Mutating a minibinder against a Periweissella methyltransferase

The target is methylated-DNA--[protein]-cysteine S-methyltransferase from Periweissella, possibly just one domain of it: MQQLYFQTIIWQQIPFTLIANDHALVYISTQKDFQTELTTRYGSVQLAAKATPIISLAITELNNYFKQPSTPFTVPLEPLVATSFQKLVWQGLTTIPVGTTLSYQQLAQQLKRPSSTRAVASAVAKNPFLIMVPCHRIIRNDGQLGQYRSGSTLKAQLLALETSQTNLT

The starting binder, a 68-residue miniprotein, is: MESDAEILEKIELLRFIMRVYFREHRGPRARRARRRLRRKYRAARRAGDLREGYLEFAAALHEVLMNS

Backbone model:
């Protein structure tokens, strides 16, 4: 049974629960019942509310992002479970600049997997690191997005935050 | 400096963000805010100074999304 630690911060009345082991952040949740979310996804885990050095660093960096979205993230990220393909996709997401977007097809092309757009979309949906791995910067080509409730509002707010900080020069 | 084409692309991104937000926000206050932002979008598209139009639309959008 794995021991994990968590703390929650609030931004725009949305809770962000940062979950870590002793050396890396492993998950970011916006769900009220993040404990059930983790158990459903990863099986039995032990959770303790604790401000570990990893969690404190992650909180500092997330607060800095909310103030200035171009601020880099340095906290180590380690997914509890990931396929090699998922890691490839999530790495690709980190290359999308603040205040810009890519479509799922464009990301698939960038990863040299243009026939794998559905698999790319599935991997994007399973991103465990909201904001720090910027899945909010992926959109559909037709200007629509796949909707999940809290994600739609949060996605709009993150993109608005990022575009308000982009200077035209 | 960004070209007119690049600025127009950013204006369309702001419109997309507006559409995403208002899918979940449908009350009378939200409808009034959406109408105001649509006017800002149209004004930005037609602005003689596209940079200024973009900045005005972006500021209005940010105000609605962040100051509820």
């Amino acid at each position: 049974m794995q021991q994990l630690y968590f703390q929650t911060i609030i931004w725009q009345q949305i809770p962000f629960t940062l979950i870590a082991n002793d050396h890396a952040l492993v998950y970011i949740s916006t769900q009220k019942d993040f404990q059930t979310e983790l158990t459903t996804r990863y099986g039995s885990v032990q959770l303790a509310a604790k401000a570990t050095p990893i969690i404190s660093l992650a909180i500092t960096e997330l607060n800095n992002y909310f103030k200035q979205p171009s601020t880099p993230f340095t906290v180590p990220l380690e997914p509890l479970v990931a396929t090699s393909f998922q890691k490839l996709v999530w790495q690709g997401l980190t290359t999308i600049p603040v205040g810009t977007t890519l479509s799922y097809q464009q990301l698939a092309q960038q990863l040299k997997r243009p026939s794998s757009t559905r698999a790319v979309a599935s991997a994007v949906a399973k991103n465990p690191f909201l904001i720090m791995v910027p899945c909010h910067r992926i959109i559909r080509n037709d200007g629509q997005l796949g909707q999940y409730r809290s994600g739609s509002t949060l996605k709009a707010q993150l993109l608005a935050l990022e575009t308000s900080q982009t200077n035209l020069t | 400096m960004e070209s007119d084409a690049e600025i127009l692309e950013k204006i369309e991104l702001l419109r997309f963000i507006m559409r995403v937000y208002f899918r979940e926000h449908r009350g009378p206050r939200a409808r009034r805010a959406r109408r105001r932002l649509r006017r800002k979008y149209r004004a930005a598209r037609r602005a003689g100074d596209l940079r200024e139009g973009y900045l005005e639309f972006a500021a209005a959008l940010h105000e609605v999304l962040m100051n509820s």

All structures and effects described here are computational predictions, judged at the binding interface rather than measured.

What happens when the binder takes V20G and Y54F together? V20, in helix 1, rests against target L145, S152 and A156. Y54, in helix 3, hydrogen-bonds to the target's T163 backbone and touches its L168.

Result: Predicted affinity is about the same, so the starting design remains the template, the best design so far. G20 only grazes target L145, while F54 trades the hydrogen bond for contact with target S164. The mutations could be neutral or offset each other.

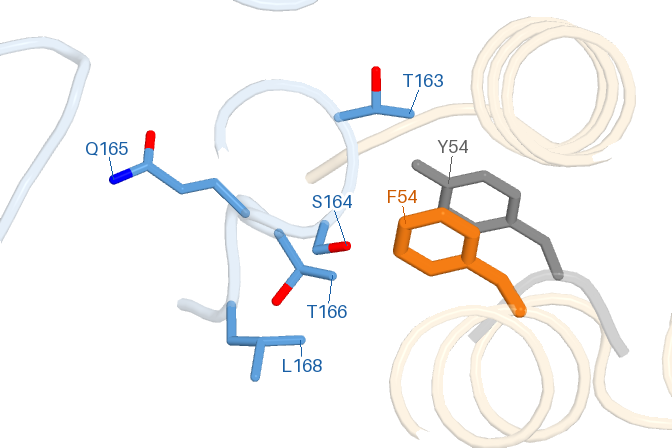
Y54F near target T163, S164 and L168, with the old side chain gray, the new one orange and target residues blue. Dashes in these pictures mark polar contacts in a single prediction; the text counts only contacts that most of the models share.

What about pairing Y54F with H62L? Binder H62, further along helix 3, lies against target S164.

Result: This variant outperforms in silico and becomes the template. F54 again meets target S164, and L62 reaches both S164 and A160. Leucine plausibly suits the small, nonpolar alanine better than histidine does, though neither mutation is isolated here.

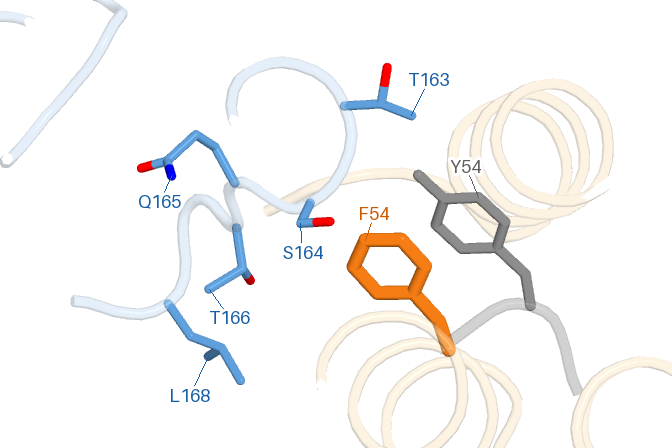
Y54F beside target T163, S164 and L168.

How do F16Y and I17V fare in helix 1? F16 contacts target I139, G143 and L145, and I17 contacts target A156, L159 and A160.

Result: The pair is expected to enhance affinity, and both are carried forward. Y16 keeps target I139 and V17 keeps A156 and L159, while binder V20, Y21 and E24 gain contacts around target S152 and T153. The smaller valine may let the helix settle differently, but either mutation could be responsible.

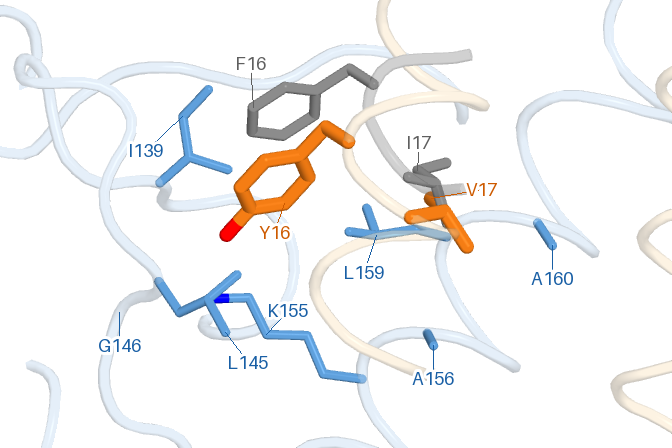
F16Y and I17V among target I139, L145, A156, L159 and A160.

Do R23L and A58T make a difference? R23, in helix 1, leans on target L145, and A58, in helix 3, just brushes target S164.

Result: Little changes in silico, and the template stays. L23 keeps the contact with target L145, and T58 meets S164 more fully, with no net predicted benefit.

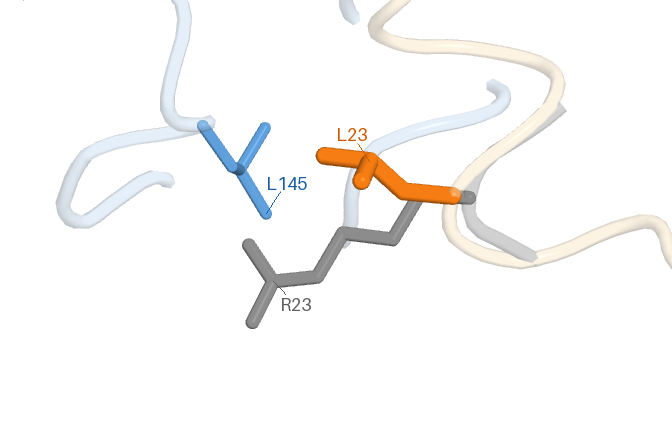
R23L next to target L145.

What does Y21N do? The binder's Y21, late in helix 1, sits against target T153.

Result: It is expected to reduce affinity sharply and is dropped. No reliable bound arrangement emerges, so there are no new contacts to read. Asparagine may be too small to replace the ring, and it also favors helices less.

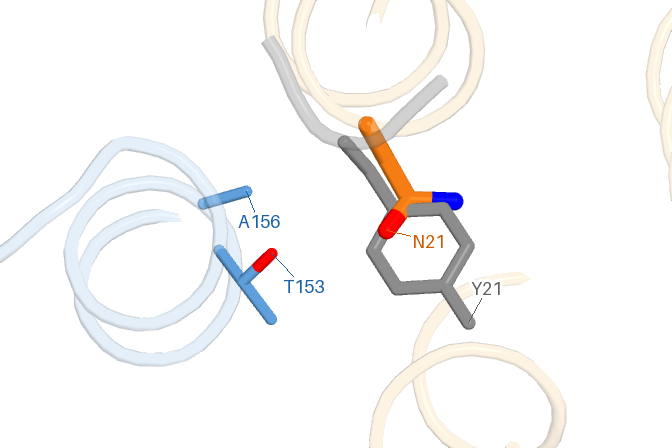
Y21N near target T153 and A156.

And Y21T, which puts a branched side chain where the ring meets target T153?

Result: This too underperforms badly in silico, with the binder's placement uncertain, and Y21 stays. A hydroxyl alone is apparently no substitute for tyrosine's size and flat surface.

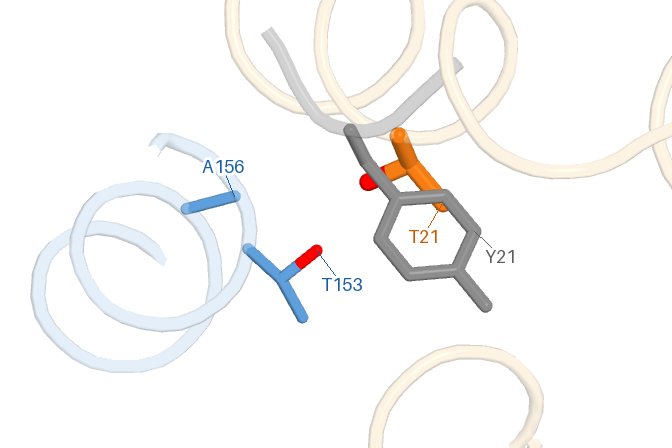
Y21T near target T153 and A156.

What does V20G do by itself? In the template, V20 still contacts target L145, S152 and A156.

Result: The variant outperforms in silico and is the new template. G20 only skims target G143 and L145, but its neighbors shift. Binder Y16 reaches target G143, Y21 moves from target T153 to A156, and H25 replaces E24 in hydrogen-bonding to T153. Glycine usually destabilizes a helix, but here it may make room for a better fit. The earlier, neutral pairing with Y54F suggests that the benefit depends on the surrounding sequence.

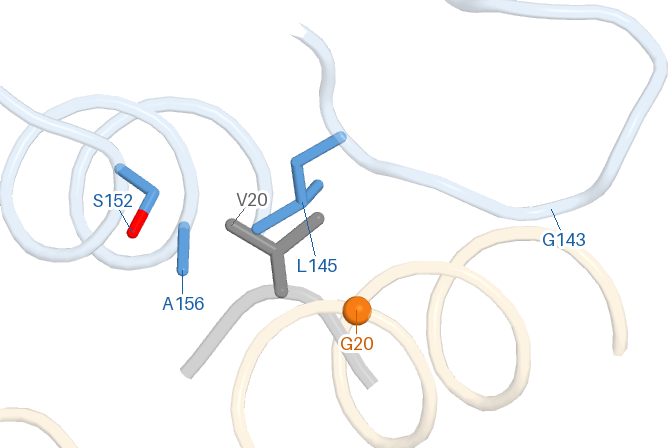
V20G with target G143, L145, S152 and A156.

How does the binder respond to F54M? The F54 ring lies against target S164.

Result: A large loss of affinity is predicted, so F54 stays. M54 makes only glancing contact with target T163, and binder L13, Y21 and H25 lose contacts too. A flexible chain may not brace the interface as a rigid ring does.

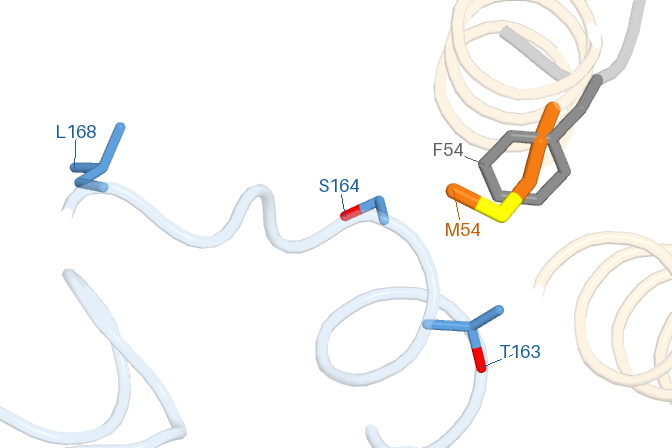
F54M near target T163, S164 and L168.

What if F54L puts a branched hydrophobic group in that same spot by target S164?

Result: It also falls far below the template in silico and is set aside. L54 hardly reaches target T163, and binder L13 and Y21 again lose their hold on target T163 and A156. Hydrophobicity alone seems insufficient here.

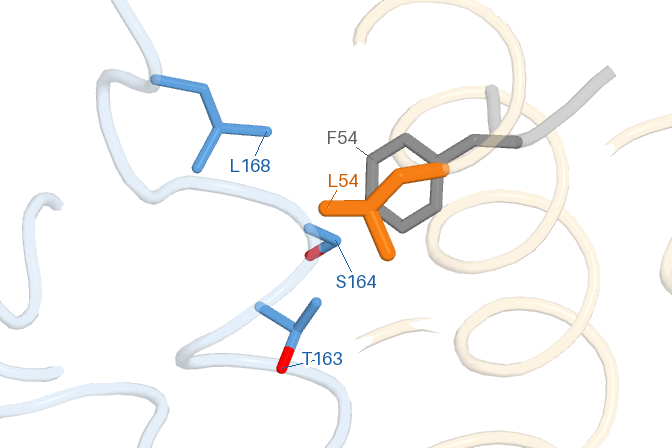
F54L near target T163, S164 and L168.

What is the effect of K10N? The binder's K10, in helix 1, lies along target T163.

Result: The mutation is expected to reduce affinity greatly and is not kept. N10 retains target T163 and even adds a hydrogen bond to N167, so the contacts do not explain the loss.

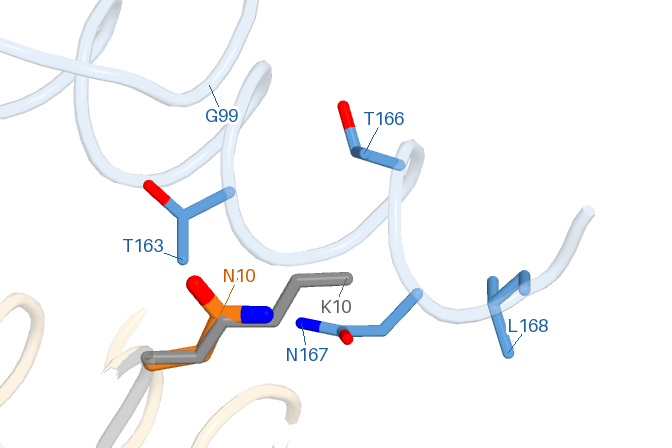
K10N near target T163, T166 and N167.

How do two charges, F54K and L55D, fare in helix 3? F54 contacts target S164, while L55 has no consistent partner on the target.

Result: The pair underperforms in silico, leaving the template unchanged. K54 hydrogen-bonds to the target's T163 backbone and D55 touches its Q165, but binder Y21 and H25 lose contacts. Losing the ring may again matter, though D55's share is unknown.

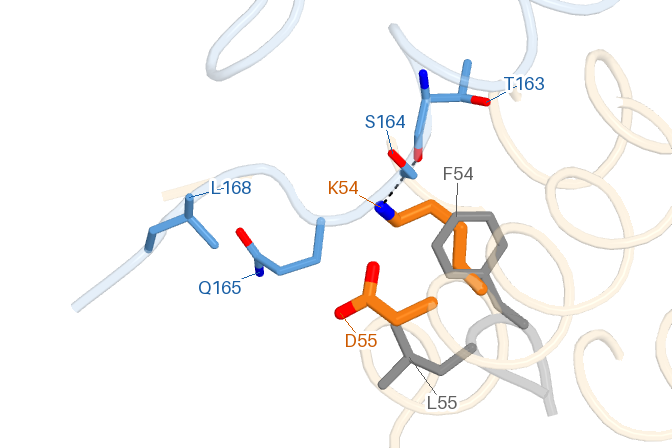
F54K and L55D near target T163, S164 and Q165.

What happens when F54L is combined with L65V? Besides F54's contact with target S164, this alters L65, late in helix 3, which touches target A156 and Q157 and hydrogen-bonds to Q157 through its backbone.

Result: Predicted affinity drops steeply, and neither is kept. V65 holds target Q157 but loses A156, and L54 again only brushes T163. F54L already causes a large drop alone, so this says little about valine.

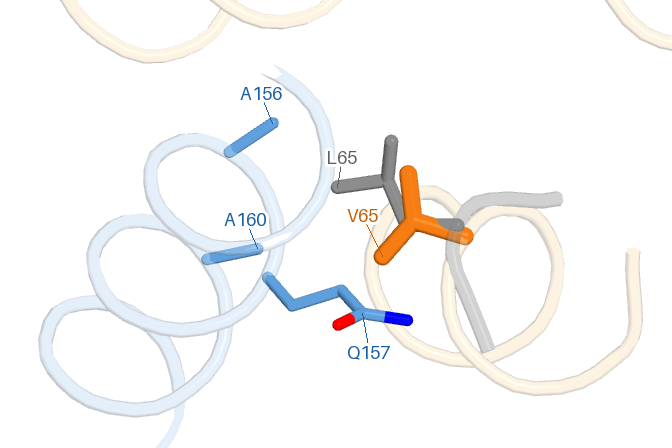
L65V with target A156, Q157 and A160.

What about Y21E with F54Y? Binder Y21 now rests on target A156, and F54 on target S164.

Result: The variant underperforms severely in silico, yields no dependable complex and is discarded. Y21E is the likelier cause, since other replacements there fare similarly and the starting design docks with Y54, but the pair cannot be separated.

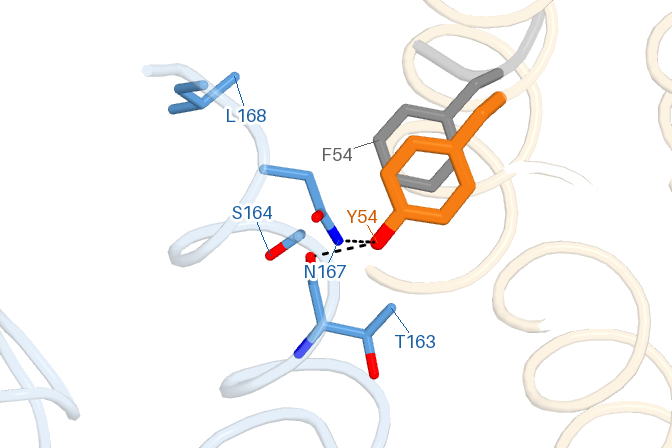
F54Y near target T163, S164, N167 and L168.

How does L65D affect the binder's contact with target A156 and Q157?

Result: It is expected to reduce affinity substantially, so L65 stays. D65 has no steady contact with the target, and helix 1 contacts rearrange as well. A short, charged side chain probably suits the nonpolar surface at target A156 poorly.

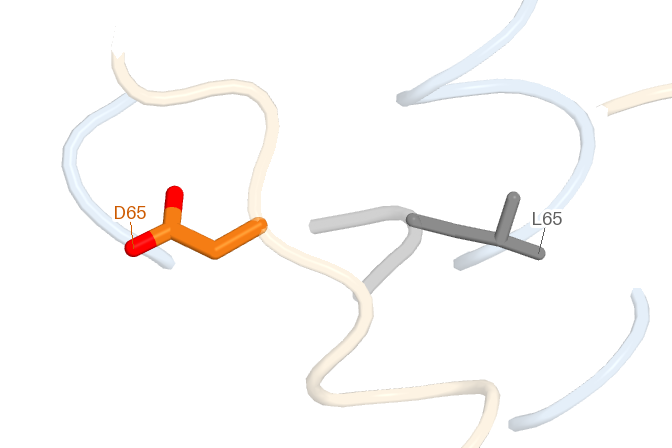
L65D, with the old binder laid onto the new pose and no target residue close enough to draw.

What comes of L14K and L62K? Binder L14, in helix 1, touches target A160 and T163, and L62 meets the same A160 from helix 3.

Result: The variant does far worse in silico, with no convincing docked structure, and is dropped. Burying charge around a nonpolar alanine is a likely cost, though the two lysines cannot be judged separately.

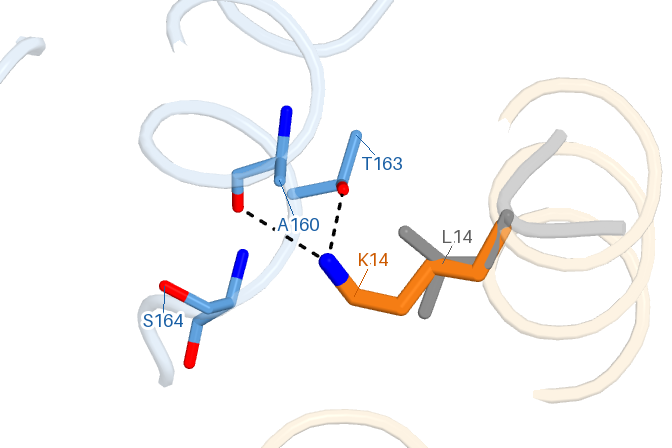
L14K near target A160, T163 and S164.

How do L13M and L62N compare with the template? L13, in helix 1, contacts target T101 and T163, and L62 covers target A160.

Result: Together they are expected to reduce affinity, and both leucines stay. M13 keeps the same partners, whereas N62 gives up target A160 for a hydrogen bond to S164. That exchange is the more visible suspect, but it is not isolated.

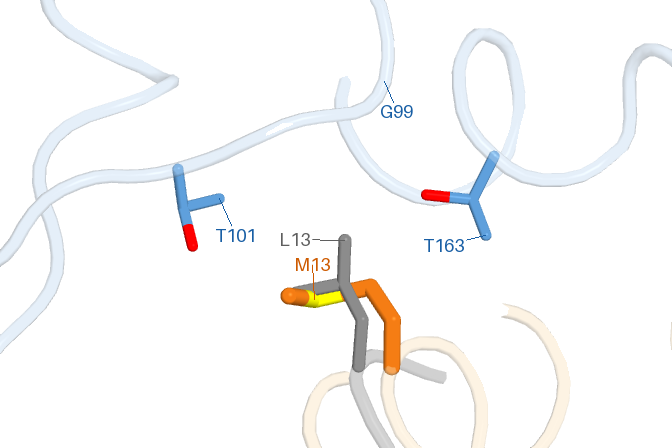
L13M near target G99, T101 and T163.

What does L62R do alone, replacing the leucine over target A160?

Result: It underperforms by a wide margin in silico and is not adopted. Like asparagine, R62 hydrogen-bonds to target S164 and leaves A160. Nonpolar cover for the alanine appears to be worth more than that bond.

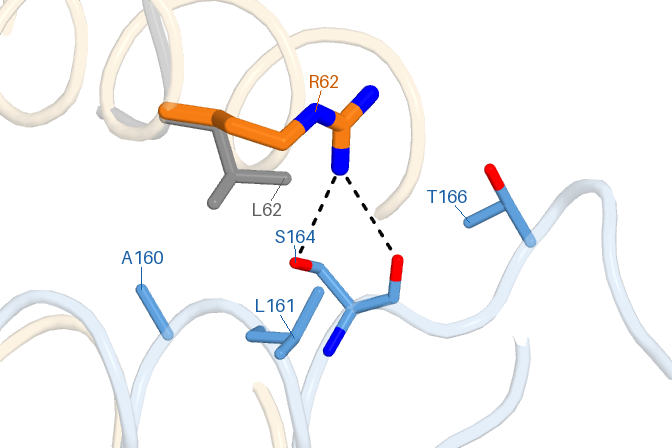
L62R near target A160, L161, S164 and T166.

What about reversing a charge with E9R? The binder's E9, in helix 1, makes no stable contact with the target.

Result: The mutation is expected to enhance affinity and joins the template. R9 hydrogen-bonds to the backbone of target G99, and binder L55 gains contact with target T166. Arginine is long and can donate a hydrogen bond to a backbone carbonyl, which glutamate cannot, and this may extend the interface to that loop.

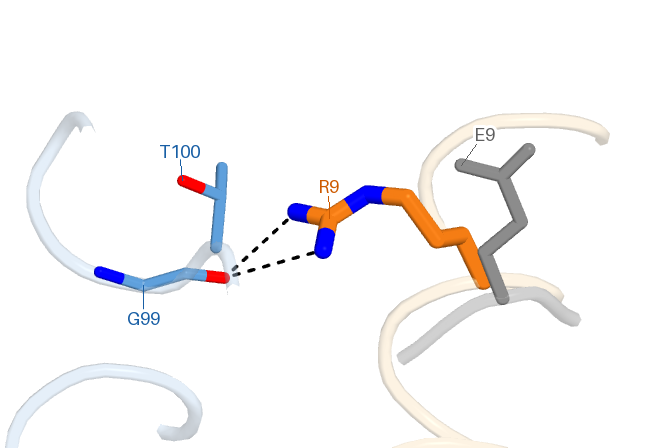
E9R beside target G99 and T100.

Do L13I and L55H change anything? Binder L13 sits against target T101 and T163, and L55 against target T166.

Result: Predicted affinity holds roughly level, so the template is retained. I13 keeps both threonines, while H55 leaves target T166 and only grazes L168. Both positions may have some latitude.

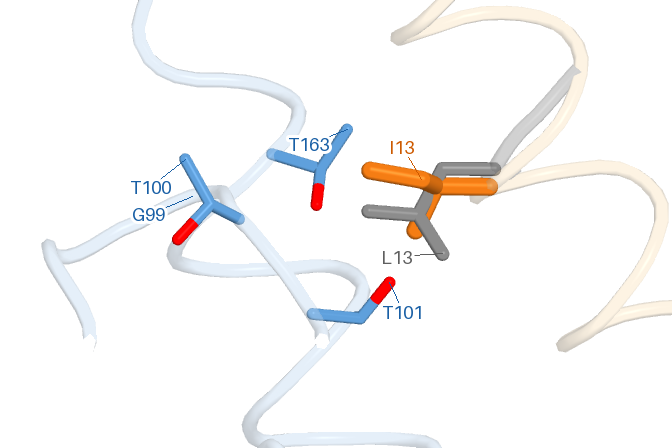
L13I near target G99, T100, T101 and T163.

The best design overall carries E9R, F16Y, I17V, V20G, Y54F and H62L. It far outperforms the start in silico, with a confidently predicted interface: MESDAEILRKIELLRYVMRGYFREHRGPRARRARRRLRRKYRAARRAGDLREGFLEFAAALLEVLMNS

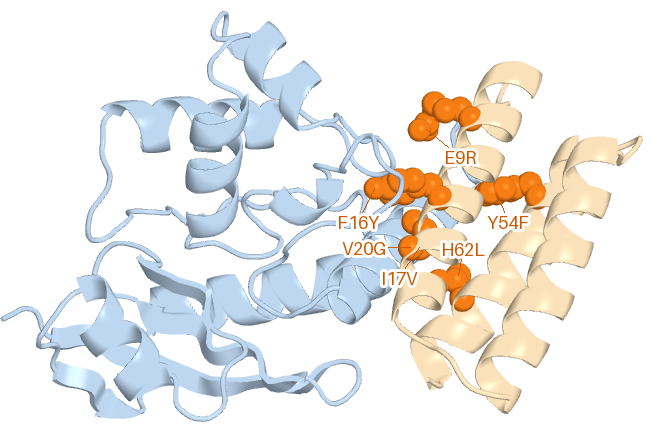
The final complex, with the target pale blue, the binder pale orange and side chains that differ from the start as orange spheres.

The predictions favor a binder whose helices 1 and 3 cover the target helix running from S152 to S164 with mostly nonpolar side chains. Binder L14 and L62 flank target A160, V17 and L65 meet target A156, and position 13 takes leucine or isoleucine against target T101 and T163. Aromatic rings are preferred at binder 21, tyrosine by target A156, and at 54, phenylalanine by target S164. In this setting, position 20 does better with glycine than valine.

Polar groups are favored around the edges. In the final model, binder R9 hydrogen-bonds to the backbone of target G99, K10 to that of Q165, and Y16 to that of R140 and Q144, while binder E24 and H25 bond to target S152 and T153. The predictions argue against replacing the rings at binder 21 and 54 with nonaromatic groups, swapping K10 for asparagine, or putting charge at 62, 65 and possibly 14. A new hydrogen bond does not appear to repay lost nonpolar contact at the center of this site.